Nanobody edits against a gammaproteobacterial carrier domain-containing protein

A helical phenylalanine, set between aliphatic side chains and a run of glutamates, marked the site on this target, a carrier domain-containing protein from Gammaproteobacteria. All structures were predicted, and each edit's effect was inferred from a computed rating of the interface, not measured.

Target: MTISSTTKEFILSCLEKVGVDNRKLAAIAQGADIYGPEGLLDSIHLVGFIAEMGEWMEARTEVSGSFFDILDGDLFENFKNINQIESLLSRRFSDVSFSS

Starting nanobody: EVQLVESGGGLVQAGGSLRLSCAASGFTVSDALMGWYRQAPGKQRVVVASIFKKGVTLYPDSVKGRFTISRDNAKNTVYLQMNSLKPEDTAVYYCAKLDVSIGIPYHWGQGTQVTVSS

Structure prediction before any mutation:
């Protein structure tokens, strides 16, 4: 099993820090869409969420700069839900532990 | 006091170009997450470009390759270069300073109208 509760906890922590309320966090944890036509975040909160993750990653020197390459793709597809984001992080940063 | 003043909007034919400027005061643009958002009548404001503190940029697919955000730290100004404009780019464009801690733009400019005629 490659799914990590720590990676999902990291994602949820970043969402919380940018102001996503607990009702939305609970829905997202259960797989609700984050970004897209049915997504719980508008583009404003999405940008903040990406920035929060990026600041965490850049504090770890081994991933500086390359984190934001994840933004080259389709934002709707890559950020659709928590599982898509976890999959993206696992594929791009397999050597990174996403612990708080 | 934080202030953001947009300029450079106007009427342009499809395929044309415009450069928007956002003059900032009260903070240093390189210390902030800055962005350009647009709002068409009856629609939500949506991001069209962001520039992160370290200079990395973000664009949605709808404008990627056509729009470029940049900043001039000496002038404390953020720019949006818009090329290959399409009628669907017609909107009021807003410069924004985002506060990452709350995930929303803390400050908005007044907006500048961009109208792209076919």
């Amino acid at each position: 099993m490659t799914i990590s509760s720590t990676t999902k906890e990291f994602i949820l922590s970043c969402l919380e820090k940018v102001g996503v309320d607990n009702r939305k966090l609970a829905a997202i944890a259960q797989g609700a869409d984050i970004y897209g036509p049915e997504g719980l975040l508008d583009s404003i909160h999405l940008v903040g969420f990406i920035a929060e993750m990026g600041e965490w990653m850049e504090a770890r020197t081994e991933v500086s700069g390359s984190f934001f390459d994840i933004l080259d793709g389709d934002l709707f597809e890559n950020f659709k839900n928590i599982n898509q984001i976890e999959s993206l992080l696992s594929r791009r940063f397999s050597d990174v532990s996403f612990s708080s | 006091e934080v202030q953001l003043v947009e300029s450079g909007g106007g009427l342009v034919q499809a395929g044309g170009s415009l450069r928007l400027s956002c003059a900032a005061s009260g903070f240093t643009v390189s210390d902030a997450l800055m962005g350009w958002y647009r709002q068409a009548p009856g629609k939500q404001r949506v991001v069209v470009a962001s520039i992160f503190k370290k200079g990395v940029t973000l664009y949605p697919d709808s404008v990627k390759g056509r729009f470029t955000i940049s900043r001039d730290n000496a002038k404390n100004t953020v720019y949006l270069q818009m090329n290959s404009l399409k009628p669907e780019d017609t909107a009021v464009y807003y410069c924004a300073k985002l506060d990452v801690s709350i995930g929303i733009p803390y400050h908005w400019g007044q907006g500048t109208q961009v109208t792209v005629s076919s």

Numbering ran sequentially along each chain, without an antibody scheme. The nanobody's CDR2 covered that phenylalanine, target F68, and reached target E55 and E58, while its framework and CDR3 lay against the helix bearing target I44, V47 and A51. Each candidate was compared with the baseline, the best design up to that point.

Candidate 1, L98->W/P105->D in CDR3, came out about level in the prediction and was not kept. The tryptophan traded leucine's contact with target V47 for target V18 and G48, while binder F52 lost target L71. Position 105 had no steady partner either way.

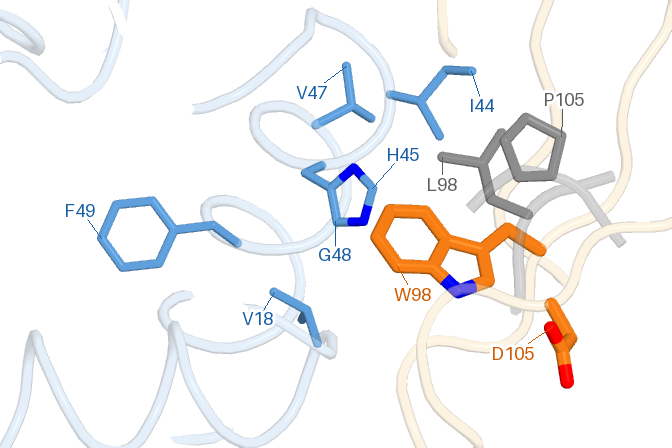
L98->W/P105->D near target V18, V47 and G48, with old side chains gray, new ones orange and target residues blue. The close-ups each come from a single predicted structure, whose polar contacts are dashed; the text goes by what most predictions agree on, which may be fewer bonds.

Candidate 2, F52->G/G103->I, underperformed severely in silico. In CDR2, F52 had rested against target I50, A51, F68 and L71, whereas G103 in CDR3 had only grazed target V18. The variant could not be placed reliably. Removing the ring probably left a hydrophobic patch uncovered, though the edits were not separated.

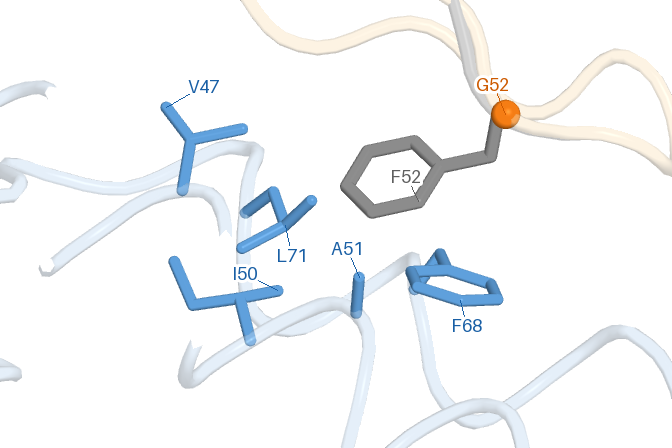
F52->G laid onto the earlier design's pose, among target I50, A51, F68 and L71.

Candidate 3, F52->L/V100->K, was inferior by the score. It shrank the CDR2 ring to a leucine and put a charge in CDR3 where valine had met target A51. No dependable pose emerged to show which mattered.

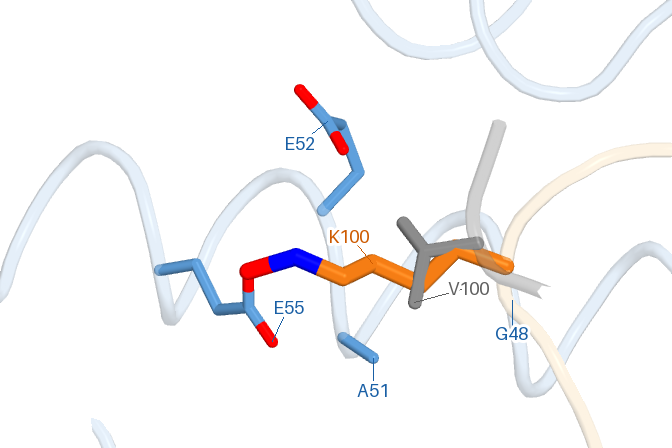
V100->K beside target A51, E52 and E55.

Candidate 4, S50->D/L58->W in CDR2, came out far behind in the prediction. Binder S50 had skimmed target V47, and L58 had lain against target L71 and L75. The new placement was uncertain, but a carboxylate beside a nonpolar surface and a bulky indole were both plausible liabilities.

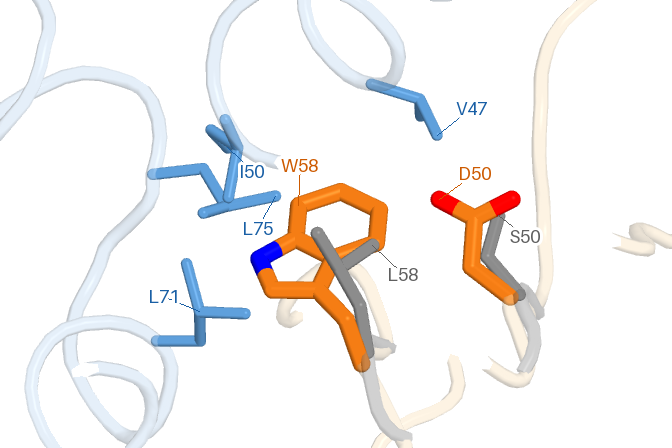
S50->D/L58->W laid onto the earlier design's pose, near target V47, L71 and L75.

Candidate 5, K54->H/P105->N, had essentially no predicted effect, so the starting design remained the baseline. In CDR2, histidine replaced lysine's salt bridge to target E58 with a hydrogen bond, suggesting that the charge pair was dispensable. Position 105 again found no partner, and binder L33 lost target V47.

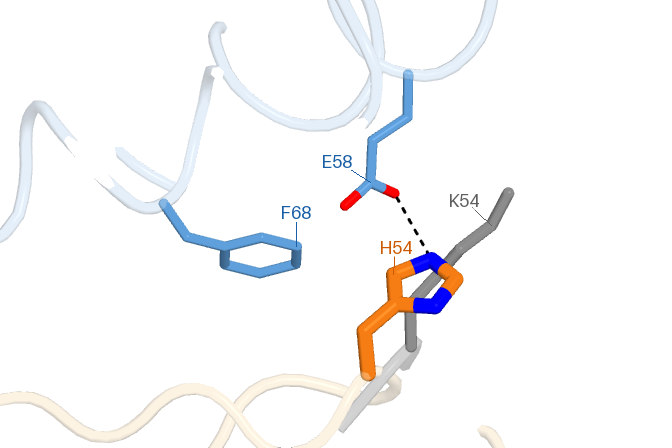
K54->H with target E58 and F68.

Candidate 6, V56->G/S101->G, outperformed the baseline in silico, and both edits were carried forward. CDR2 position 56 gave up most of its contact with target F68, and G101 in CDR3 began to brush target K17. Framework D61 gained contact with target L75 and hydrogen bonds to the backbone of target L75 and F76. The glycines may have let the nanobody settle differently, but neither was tested alone.

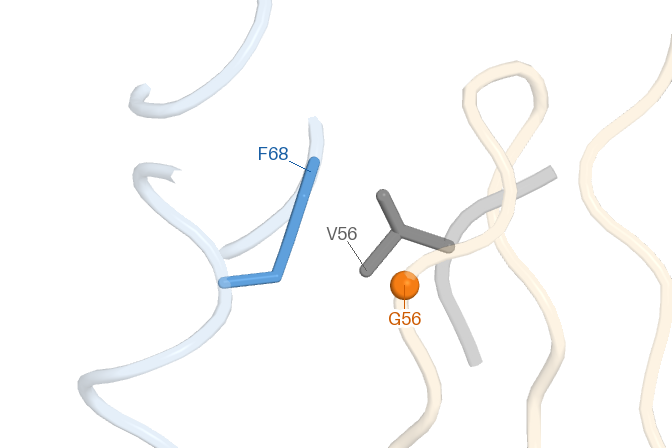
V56->G next to target F68.

Candidate 7, G101->S/I102->Y in CDR3, was about equal by the score and was set aside. The faint contact with target K17 passed from binder position 101 to 102. Restoring serine at no evident cost hinted that G56 mattered more in the preceding gain.

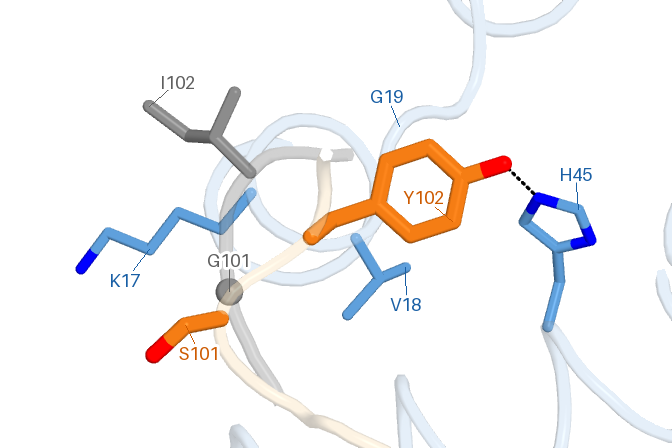
G101->S/I102->Y near target K17 and V18.

Candidate 8, F52->V/K54->N/G101->P/I104->T, was expected to reduce affinity. Valine kept target A51 and F68 but fell short of target V47, I50 and L71, and N54 turned the salt bridge with target E58 into a hydrogen bond. In CDR3, P101 picked up target V18 as T104 released it. Binder D61 also lost some of its new contacts. Thinner hydrophobic coverage was a likely contributor.

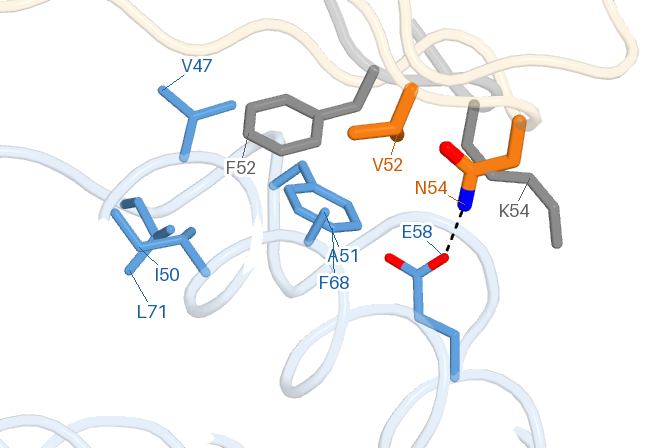
F52->V/K54->N with target I50, A51, E58 and F68.

For candidate 9, F52->L/Y59->F/I102->A/I104->F, the predicted effect was strongly negative. CDR3 gained contacts: A102 formed a backbone hydrogen bond with target K17, and F104 spread from target V18 onto I44, H45 and G48. However, L52 held only target A51 and F68, F59 lost a light touch on target L75, and the binder's framework V47 detached from target S43. The CDR3 gains apparently could not offset these losses.

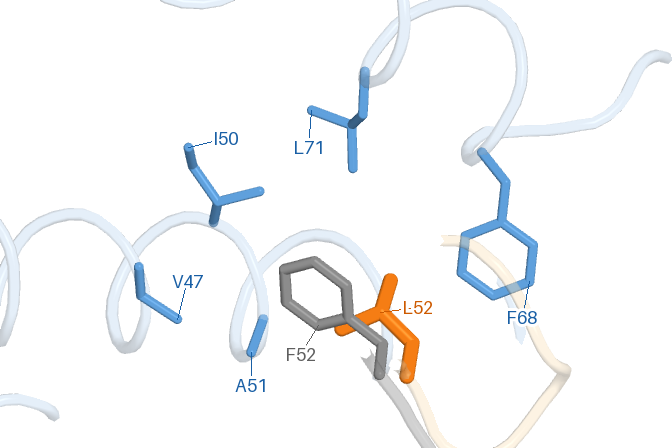
F52->L among target V47, I50, A51, F68 and L71.

Candidate 10, L58->H/V100->K, was markedly inferior by the score. Histidine retained target L71 and L75, added target D72 and hydrogen-bonded to the L71 backbone, while K100 formed a salt bridge with target E55. Binder D61, though, lost its hold on target D74 and L75. That loss, or the cost of burying polar groups, may have outweighed the new bonds.

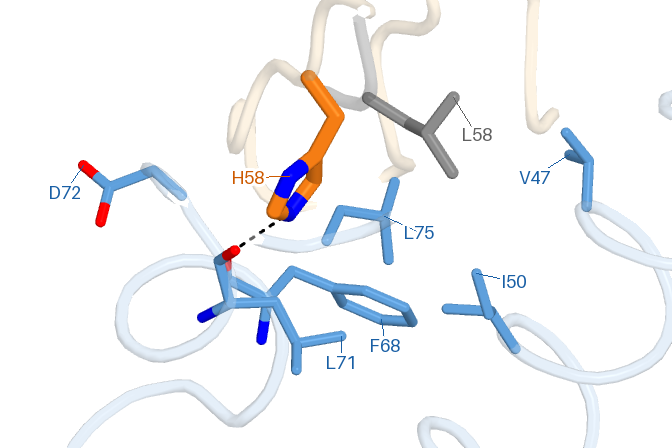
L58->H beside target L71, D72 and L75.

Candidate 11, K54->R/G56->L/Y59->D/I102->L, fell far behind in the prediction. Arginine preserved the salt bridge to target E58, while D59 and L102 made only glancing contacts. L56 pressed against target F68 and L71, and binder F52 lost L71. Leucine may have crowded the ring, although replacing the aromatic Y59 with an acid could also have hurt.

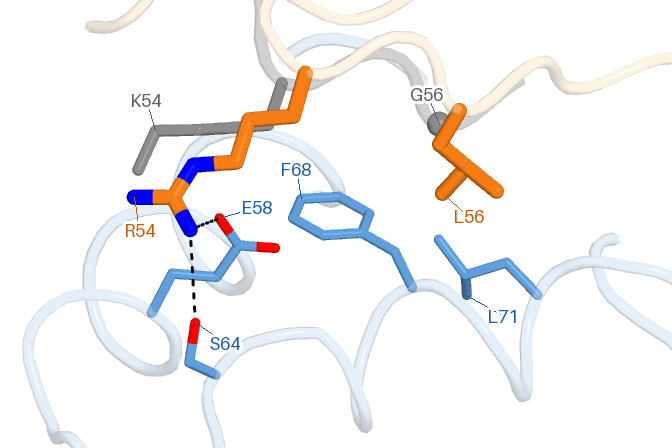
K54->R/G56->L near target E58, F68 and L71.

Candidate 12, L33->I/V100->I, performed much like the baseline in silico and was not adopted. CDR1 position 33 loosened against target V47, while the larger I100 firmed up contacts with target A51 and E55. The two shifts may have cancelled.

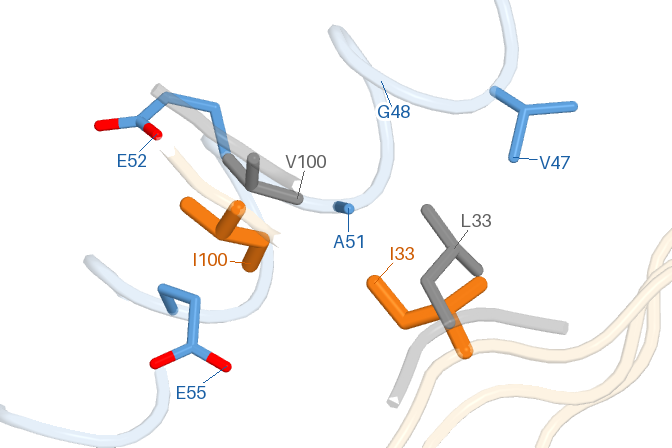
L33->I/V100->I with target V47, A51 and E55.

Candidate 13, S50->T/L98->F, was expected to reduce affinity sharply. Threonine closed in on target V47, and phenylalanine added target G48 to leucine's contact with that same valine. Meanwhile binder L33 lost target V47, and D61 lost its bond to the target L75 backbone. Since tryptophan had been tolerated at 98, crowding at position 50 seemed the likelier cause, though it was not isolated.

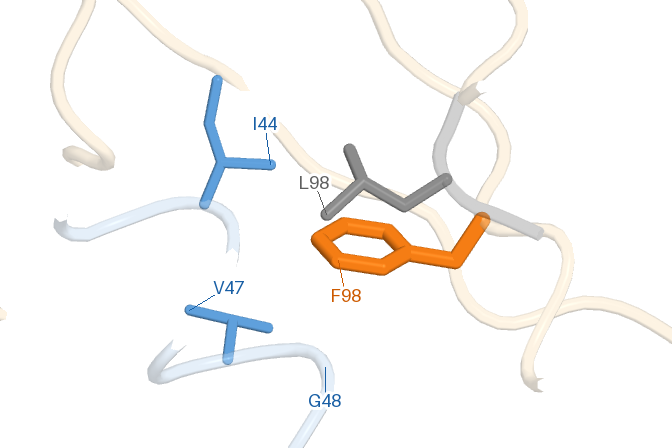
L98->F beside target I44, V47 and G48.

Candidate 14, K54->R/I102->G/P105->E/Y106->L, came out ahead in the prediction and became the baseline. R54 scarcely reached target E58, so the gain came without that salt bridge. G102 grazed target K17, E105 had no steady partner, and L106 kept tyrosine's contact with target I44. Nearby, binder G103 gained a backbone hydrogen bond with target K17, and V100 met target V18. A reseated CDR3 could explain the result, but no single edit could be credited.

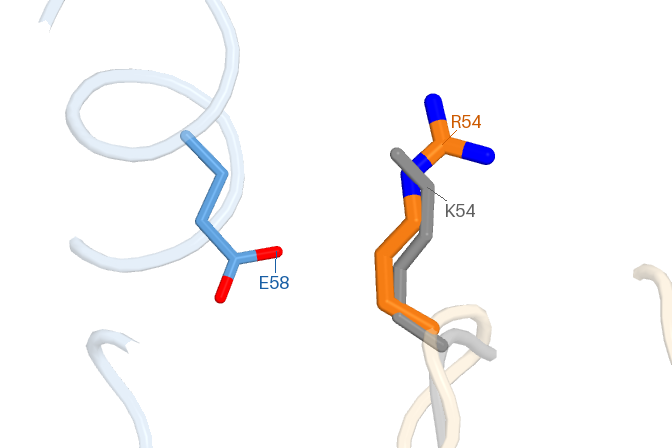
K54->R and target E58.

Candidate 15, L33->I/V100->I/G102->P/I104->L, was roughly tied by the score and was dropped. I33 moved from target V47 to A51, I100 left target V18 but added K17, A51 and E52, and L104 added target I44 and G48. P102 still only brushed target K17, and binder F52 lost target L71. Broader CDR3 contact brought no net benefit.

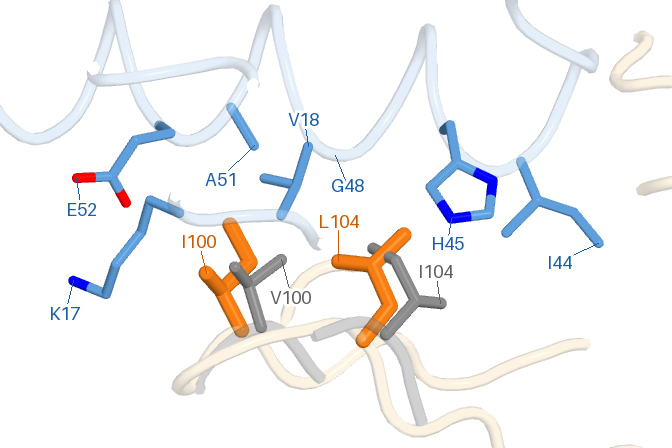
V100->I/I104->L near target K17, V18, I44, G48 and A51.

For candidate 16, L33->N/R54->S, the predicted effect was positive, and both edits entered the baseline. N33 exchanged nonpolar contact with target V47 for a hydrogen bond to target E55, and S54 hydrogen-bonded to target E58. Binder K53 also gained a salt bridge to E55. Short polar side chains seemed to suit this acidic edge, even though binder Y37, F52 and V100 lost target I44, L71 and V18, respectively.

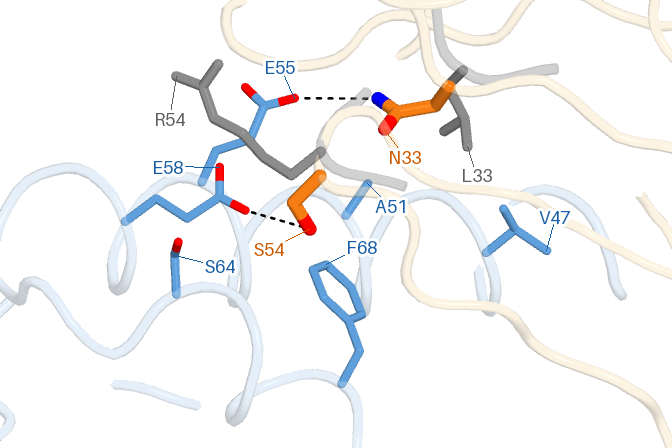
L33->N/R54->S with target V47, E55 and E58.

Candidate 17, F52->Y/K53->H in CDR2, made little difference in silico, and the baseline stood. Tyrosine kept the ring's contacts, reached target L71 and hydrogen-bonded to the backbone of target V47. Histidine traded the salt bridge with target E55 for a hydrogen bond to target E58, while binder N33, S54 and G101 lost their hydrogen bonds. A second kind of aromatic ring thus appeared acceptable at 52.

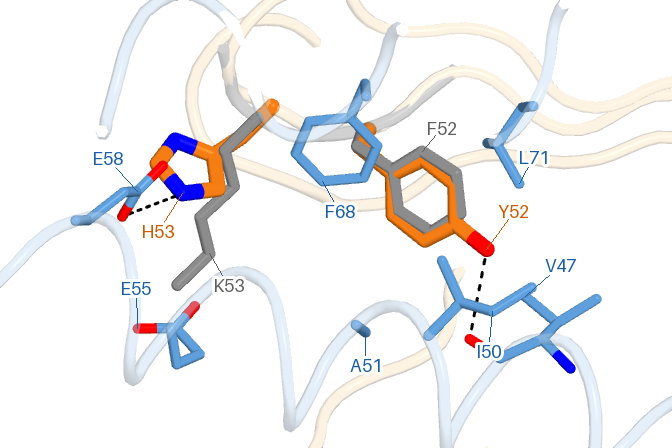
F52->Y/K53->H among target V47, E55, E58, F68 and L71.

Candidate 18, G101->S/G102->K, was expected to leave affinity about unchanged and was not retained. Neither new residue engaged the target steadily, and the CDR3 backbone lost its hydrogen bonds to target E52 and K17. Those bonds therefore seemed to contribute little by themselves.

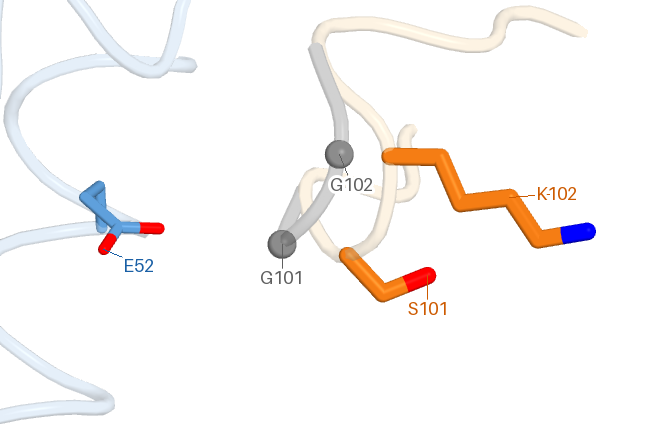
G101->S/G102->K near target E52.

Candidate 19, K53->L/L58->Y, underperformed the baseline in silico. L53 still touched target E55 but could not pair with its charge. Y58 kept target L75 while shifting from target L71 to L46 and V47, and binder D61 came away from L75. Either the missing salt bridge or the disturbance around the larger ring could have been responsible.

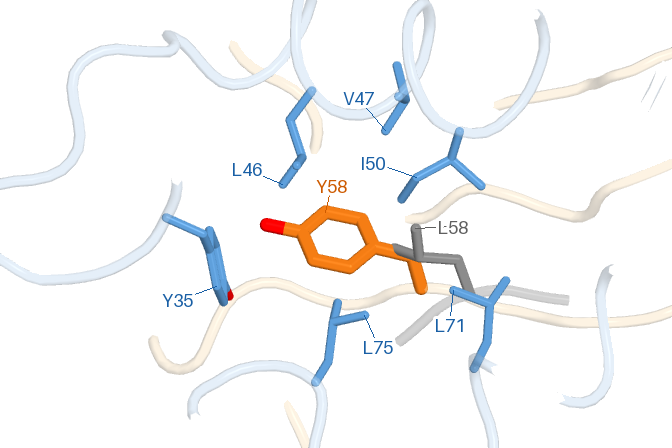
L58->Y beside target L46, V47, L71 and L75.

Candidate 16 was the best design overall, far superior to the start by the score, with a confidently predicted interface. Its net edits were L33->N/K54->S/V56->G/S101->G/I102->G/P105->E/Y106->L.

Final nanobody: EVQLVESGGGLVQAGGSLRLSCAASGFTVSDANMGWYRQAPGKQRVVVASIFKSGGTLYPDSVKGRFTISRDNAKNTVYLQMNSLKPEDTAVYYCAKLDVGGGIELHWGQGTQVTVSS

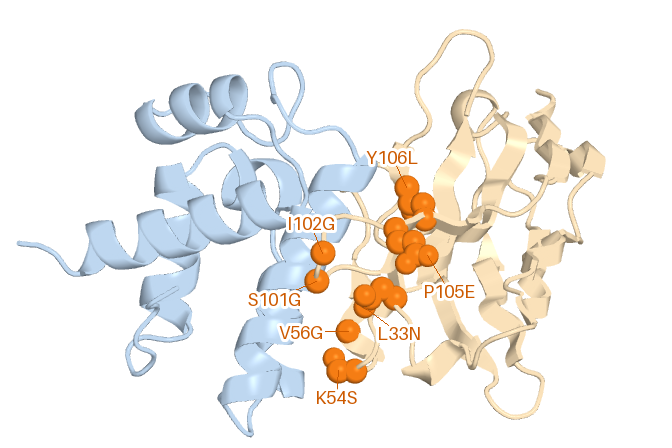
The whole final complex, with the target pale blue, the binder pale orange and side chains that differ from the start as orange spheres.

The predictions favored a hydrophobic core built on CDR2, with an aromatic ring at binder 52 over target V47, I50, A51 and F68, and leucine at 58 against target L71 and L75. Glycine at 56 accompanied a pose in which binder D61 bonded to the backbone of target L75 and F76, contacts that weakened in several losing candidates. Nonpolar binder residues at 47, 98, 100, 104, 106 and 108 covered the target helix from S43 to A51. Facing target E55 and E58, the favored arrangement was short hydrogen-bond donors at binder 33 and 54, with lysine at 53. Binder positions 101, 102 and 105 tolerated varied side chains.

The predictions disfavored candidates with a nonaromatic residue at binder 52, a ring at 58, leucine at 56, lysine at 100, or a replacement for S50 or Y59, although each of these came with other edits. Added contacts tended not to help when they came at the expense of existing CDR2 and framework contacts.